Q: The target is the DNA starvation/stationary phase protection protein from Thalassobaculum sp.

Target sequence: MTRNTDPVVKALEQALADTFALALKTQTYHWNVVGPNFYGLHNLFEEQYTDGFAAVDELAERIRALDAPAPGGLAAFKEIAQIADPKNGIDAKGMIDDLIDSNETISKSLKAGVETAEENRDPSTADMLTARVTVHDKATWMLRSLRG

Starting binder: RSLMERFAEEVRDLIEEMKGKDILELPRAFEELMDRAIAEMIEEASRERGLSGREKRRLLFDLRDEAFEIYGKAKDEVRAQ

Folding the sequences together gives this model.
């Protein structure tokens, strides 16, 4: 990518890959969750991954607005992302714990991205990434509330 | 009484009001209450001190963290009754 050294573009690429990976993981758990809280978890996971996939497009379009190519494809996202693939053979509690860890990881990375955008006088990117921080912190709080 | 102390009382009242409702109604009602309260707190702080955009973002994150802690404590308190 022609602007890999641009720190704001790199922060957006990290956010993009992590957001995609987390959305896919959350969708996978939406398909597979069972147990006493099935209906609530099934619906919550759907809300969360739906938001995540919409955010992927917004982040990619911001990269393009900065005149950089947006990365794409499973191999590229796997290379960039910090968010691991979904775990196999785990119960609802394990899914919730993994999603909490994942949402906390991306929130920390997004906060670093906000700082990068501010340091580089890009308030539009800082605002976008701030909105993403609040979404992931809310997701963590919701998941913790359901875990008990 | 500070805006955060008033918010904490409103959270306890909300949790009591929402007893017996759908499991997702309380969290959704809380988020609406939190967003309004935090917007008010940021507006008040900005009027008193003048805040840059960076300072408002930092305050937003700090206030949201505190609000979630208040929710957790209030929920535990009501559950223990």
């Amino acid at each position: 990518m022609t602007r890999n050294t641009d720190p704001v573009v790199k922060a957006l690429e990290q956010a993009l890959a992590d957001t995609f990976a987390l959305a896919l993981k959350t969708q996978t758990y939406h398909w597979n969750v069972v147990g006493p809280n099935f209906y609530g978890l099934h619906n919550l996971f759907e809300e969360q991954y739906t938001d995540g996939f919409a955010a992927v497009d917004e982040l990619a379009e911001r990269i393009r607005a900065l005149d950089a190519p947006a990365p794409g494809g499973l191999a590229a996202f796997k290379e960039i992302a910090q968010i691991a693939d979904p775990k196999n053979g785990i119960d609802a509690k394990g899914m919730i714990d993994d999603l909490i860890d994942s949402n906390e990881t991306i929130s920390k990375s997004l906060k670093a991205g906000v700082e990068t955008a501010e340091e580089n006088r890009d308030p539009s990117t800082a605002d976008m990434l701030t909105a993403r921080v609040t979404v992931h912190d809310k997701a963590t709080w919701m998941l913790r509330s359901l875990r008990g | 009484r500070s805006l955060m102390e008033r918010f904490a009382e409103e959270v306890r009242d909300l949790i009591e009001e929402m007893k017996g409702k759908d499991i997702l109604e309380l969290p959704r009602a809380f988020e609406e209450l939190m967003d309004r309260a935090i917007a008010e707190m940021i507006e008040e702080a900005s009027r008193e001190r003048g805040l840059s955009g960076r300072e408002k973002r930092r305050l937003l994150f700090d206030l949201r963290d505190e609000a979630f802690e208040i929710y957790g404590k209030a929920k535990d308190e009501v559950r223990a009754q």

A: All structures and effects on binding here are computed rather than measured, so they may be mistaken.

Q: What do V11→S and D76→A do in the starting binder?

A: Neither V11 in helix 1 nor D76 in helix 3 has a lasting contact with the target. The modelled interface improves, and this mutant becomes the incumbent, the design that later edits build on. The new residues also stay clear of the target, though binder R58 gains a salt bridge to target E115. Any effect is presumably indirect, and neither edit can be credited alone.

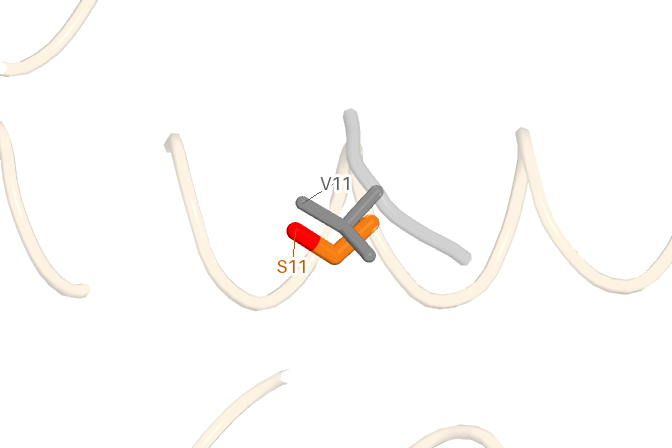
Binder V11→S, with the old side chain gray and the new one orange; target residues, blue in close-ups, are too distant to appear. Only one of the repeated predictions is pictured each time, with dashes for its possible hydrogen bonds; only those that persist from model to model count as bonds in the text.

Q: How about R57→K with F61→M?

A: In binder helix 3, R57 forms salt bridges with target E118 and D127 and touches A126, while F61 rests on target T130 and V133. The pair is predicted to diminish binding and is dropped. Lysine keeps only D127, and methionine only T130. Binder R54 and R58 lose salt bridges too. Despite some new packing elsewhere, the thinner charge network or the missing ring may explain the decline.

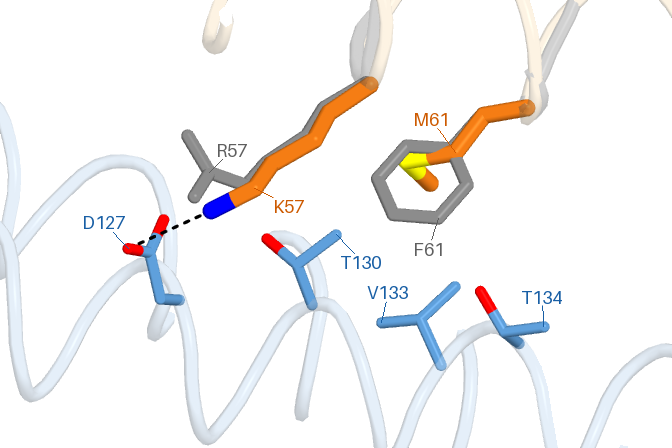
Binder R57→K and F61→M near target D127, T130, V133 and T134, with the old binder laid onto the new pose.

Q: What happens with I23→L and R64→M?

A: Binder I23, in helix 2, touches target L146. R64, in helix 3, lies against target T134 and hydrogen-bonds to its backbone. The modelled interaction gets much stronger, making this the incumbent. L23 reaches target N37 as well as L146, and M64 meets target T134 and K138. Binder M34 and D35 also engage K138, and binder L60 meets T134. Removing a positive charge near that lysine plausibly helps, but the edits are not separated.

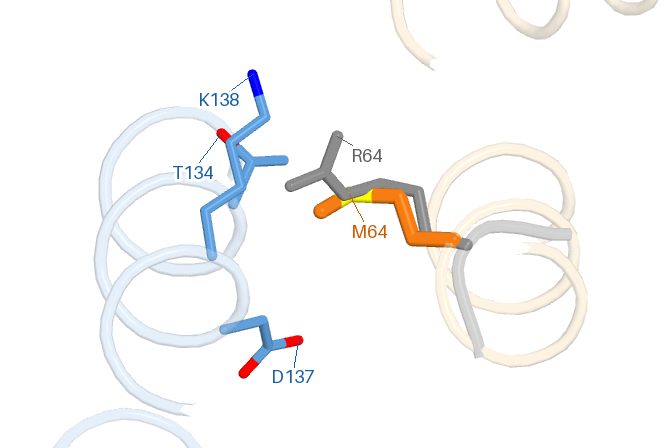
Binder R64→M beside target T134, D137 and K138.

Q: And R79→E?

A: Binder R79, late in helix 3, only grazes target G148. Predicted binding is essentially unchanged, so the incumbent stays. Glutamate finds no lasting partner, suggesting that this position is too peripheral for its charge to matter.

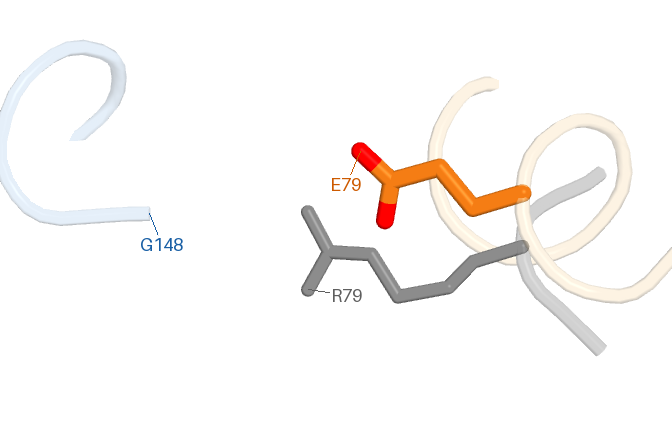
Binder R79→E near target G148.

Q: What comes of D35→E with F68→E?

A: Binder D35, in helix 2, pairs with target K138, and F68, in helix 3, lies across target D137, K138 and W141. This mutant is predicted to destabilize the complex greatly and is discarded. E35 keeps the salt bridge, while E68 hydrogen-bonds to W141 and pairs with target R144. However, binder P27 and E31 lose their hold on W141. The likelier culprit is trading an aromatic ring for a charge that is costly to bury, though the pair leaves that unproven.

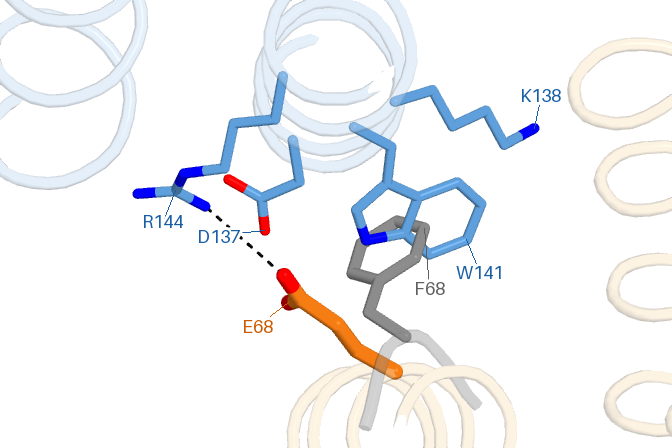
Binder F68→E among target D137, K138, W141 and R144.

Q: What about P27→L alone?

A: Binder P27, in helix 2, sits against target W141 and M142. The edit is predicted to boost binding and joins the incumbent. Leucine keeps those contacts and adds target S145. Binder L24 gains target L44, although binder L23 and E31 lose target N37 and W141, respectively. A larger nonpolar side chain probably fills this mostly hydrophobic patch better.

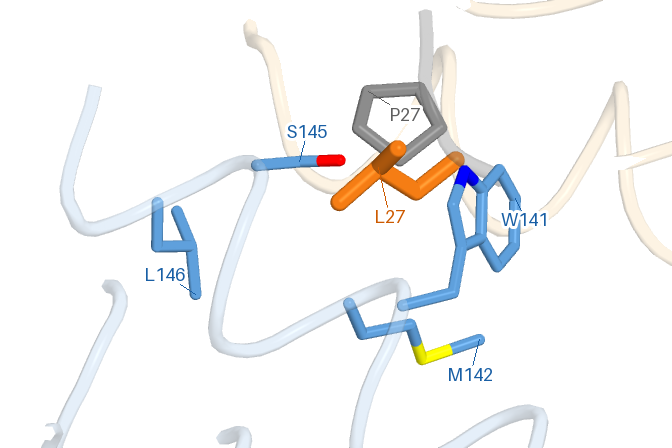
Binder P27→L beside target W141, M142, S145 and L146.

Q: How does the mutant with R28→N and D35→N fare?

A: These helix 2 residues form salt bridges, R28 with target E47 and D35 with target K138. The modelled interaction is about as strong as before, and the incumbent stands. N28 just brushes target M142, while N35 hydrogen-bonds to K138. Those bridges seem dispensable, perhaps because water competes for the charges.

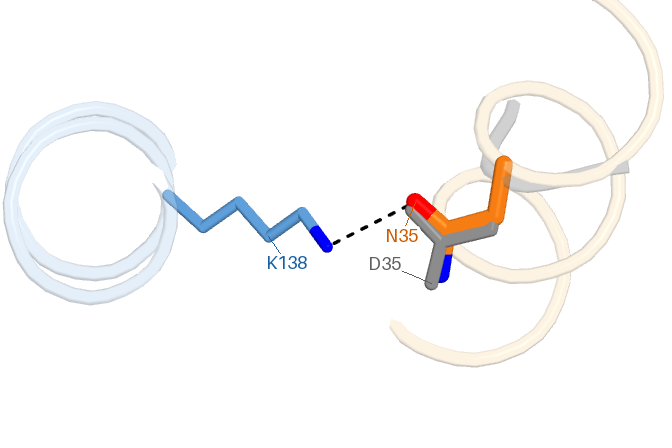
Binder D35→N beside target K138.

Q: What follows from F30→L and R54→Y?

A: Binder F30, in helix 2, contacts target W141, and R54, in helix 3, lies against target E118 in a salt bridge. The modelled interface deteriorates, so neither edit is kept. Each replacement touches the same partner, but tyrosine cannot form the bridge, and binder M34 moves from target K138 to W141. The cost could come from losing the aromatic contact at 30, from fitting a bulky ring at 54, or both.

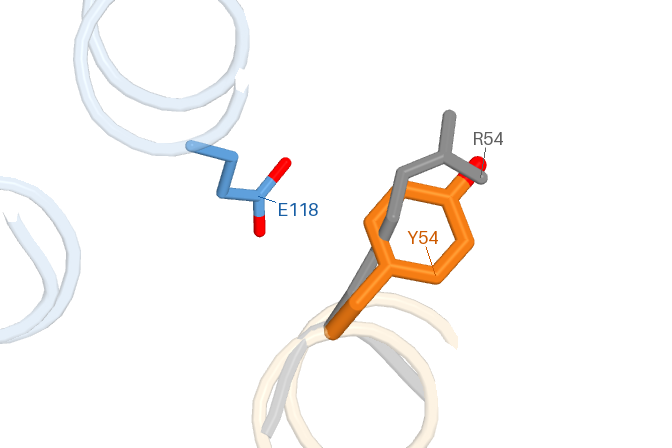
Binder R54→Y beside target E118.

Q: And R28→H?

A: In the incumbent, R28 still pairs with target E47. Predicted binding holds level, and the edit is not adopted. Histidine hydrogen-bonds to E47 and leans on target M142. As with asparagine, the result suggests that arginine is optional here.

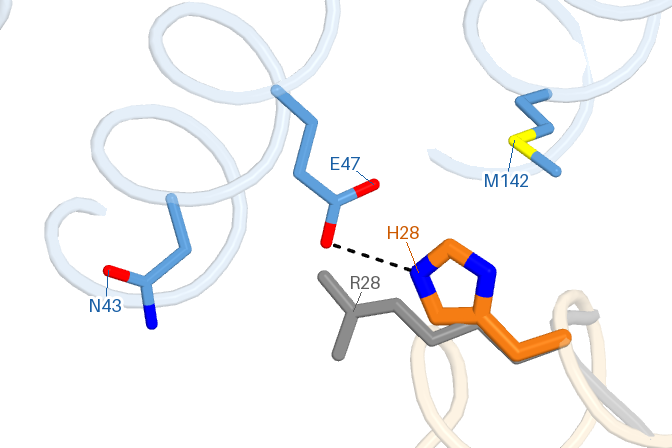
Binder R28→H near target N43, E47 and M142.

Q: What do K21→A and Y71→W do?

A: Binder K21 sits in a loop without a regular target partner, while Y71, in helix 3, touches target W141. The modelled interface is about as good as before, leaving the incumbent in place. A21 stays out of contact, and W71 keeps W141 while hydrogen-bonding to target S145. Either aromatic appears to serve, and the new bond may merely replace one to water.

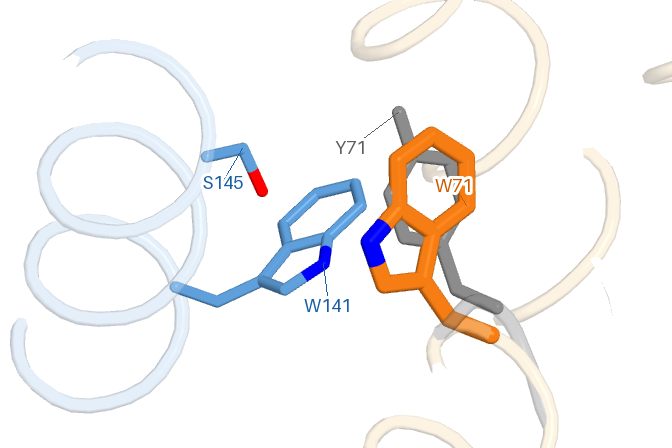
Binder Y71→W beside target W141 and S145.

Q: How about L27→Q with R58→Q?

A: Binder L27 nestles against target W141, M142 and S145, and R58, in helix 3, bridges to target E115 and E118. This mutant is expected to be a weaker binder and is set aside. Q27 still touches W141 and M142, adding hydrogen bonds to S145 and the M142 backbone, but Q58 lets go of the target. Lost charge pairing, a polar group in a greasy patch, or both could be responsible.

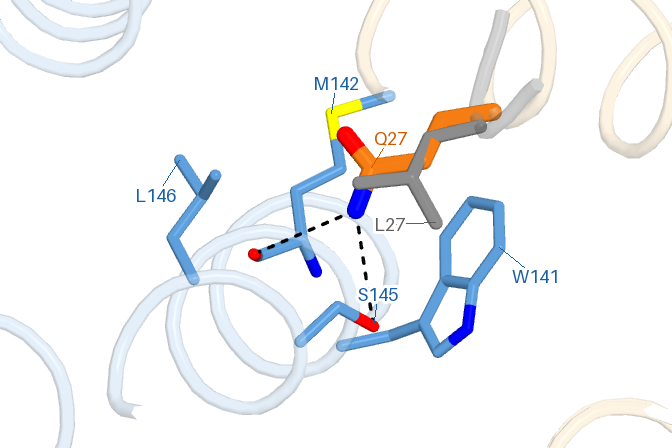
Binder L27→Q among target W141, M142, S145 and L146.

Q: What does M64→S do?

A: Binder M64 rests on target T134 and K138. The predicted stability of the complex hardly changes, and the incumbent keeps methionine. Serine loses those contacts, and binder L60 leaves T134 as well. The earlier large gain therefore probably owes more to removing R64, or to I23→L, than to methionine's packing.

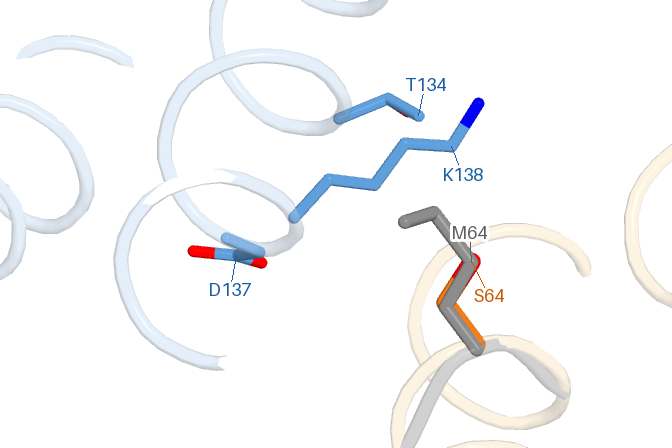
Binder M64→S near target T134, D137 and K138.

Q: What about L24→K together with R57→I?

A: Binder L24, in helix 2, covers target G40, L44 and L146. R57 lies along target E118, A126 and T130, with salt bridges to E118 and D127. The modelled interaction gets much weaker, and the incumbent remains. K24 only skims target N43, and I57 touches just target V114. A hydrophobic contact and a charged anchor disappear together, so either may account for much of the loss.

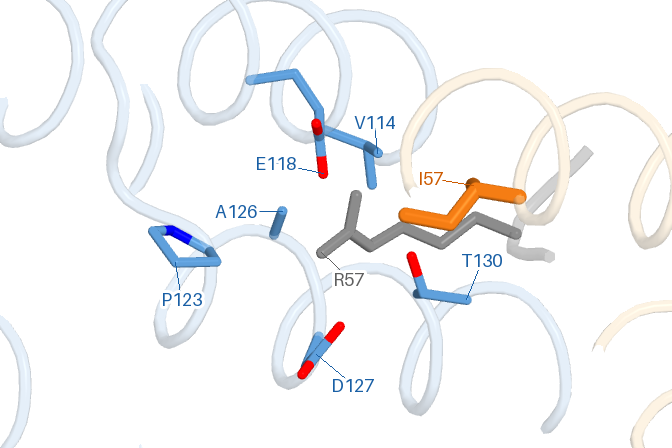
Binder R57→I near target V114, E118, P123, A126, D127 and T130.

Q: And L60→S?

A: Binder L60, in helix 3, touches target T134. The mutant is expected to bind about as well and is not carried forward. Serine does not keep the contact, which, like the result at binder position 64, suggests that packing around T134 contributes little.

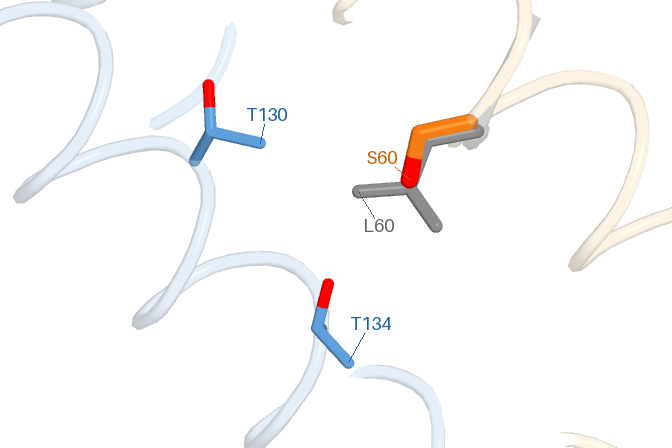
Binder L60→S near target T130 and T134.

Q: What happens with L27→I and R54→K?

A: Binder L27 contacts target W141, M142 and S145, and R54 pairs with target E118. The modelled interaction stays much the same, so the incumbent holds. Isoleucine keeps leucine's partners and adds target L146, while binder Y71 gains a hydrogen bond to S145. Lysine touches E118 without a salt bridge. Both swaps may be tolerated, or the added contacts may offset the lost bridge.

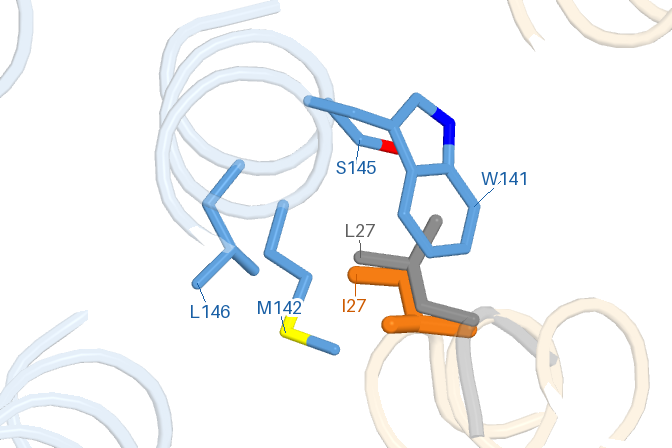
Binder L27→I beside target W141, M142, S145 and L146.

Q: What about R57→V alone?

A: Binder R57 spans target E118, A126 and T130 and pairs with the charges of E118 and D127. The edit is predicted to diminish binding sharply and is rejected. Valine makes only glancing contact with target V114, E118 and T130. The binder also shifts, with L27 leaving target W141 and S145 for L44. This single edit suggests that arginine's reach and charge hold the whole pose in place.

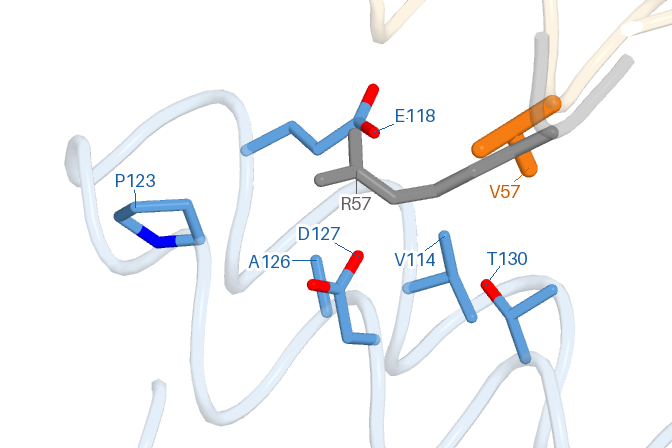
Binder R57→V near target V114, E118, P123, A126, D127 and T130.

Q: Which design comes out best overall?

A: The incumbent carrying V11→S, I23→L, P27→L, R64→M and D76→A. It is expected to be a much stronger binder than the starting design, and its interface is predicted with confidence.

Final binder: RSLMERFAEESRDLIEEMKGKDLLELLRAFEELMDRAIAEMIEEASRERGLSGREKRRLLFDLMDEAFEIYGKAKAEVRAQ

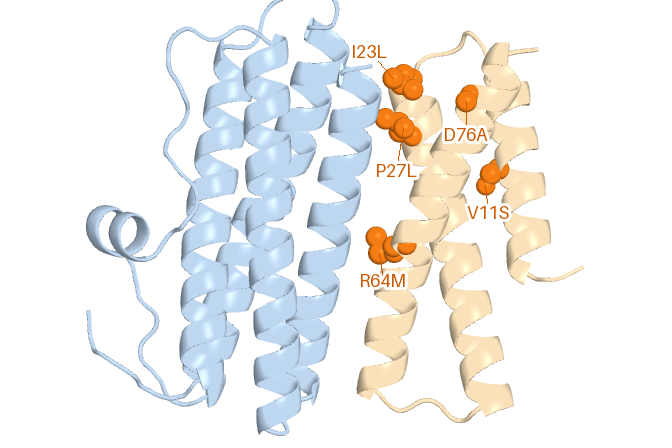
The final complex, with the target pale blue, the binder pale orange and side chains that differ from the start as orange spheres.

Q: What does this target want from a binder?

A: The predictions most clearly favor arginine at binder position 57, facing target E118 and D127. Every mutant replacing it fares worse, even one with lysine, although only valine is tested alone. Binder R54 and R58 extend this pairing with the target's acidic patch, and binder F61 packs alongside, but their support comes from paired edits.

Around target W141, M142, L146 and L44, the predictions favor nonpolar binder side chains: leucine or perhaps isoleucine at 27 and, less certainly, leucines at 23 and 24 and aromatics at 30, 68 and 71. Binder positions 28, 35, 60 and 79 look tolerant, and either methionine or serine serves at 64, near target K138.

The models argue against shortening binder R57 and, more tentatively, against placing charged or polar groups at 24, 27 or 68, even where these offer new hydrogen bonds or a salt bridge.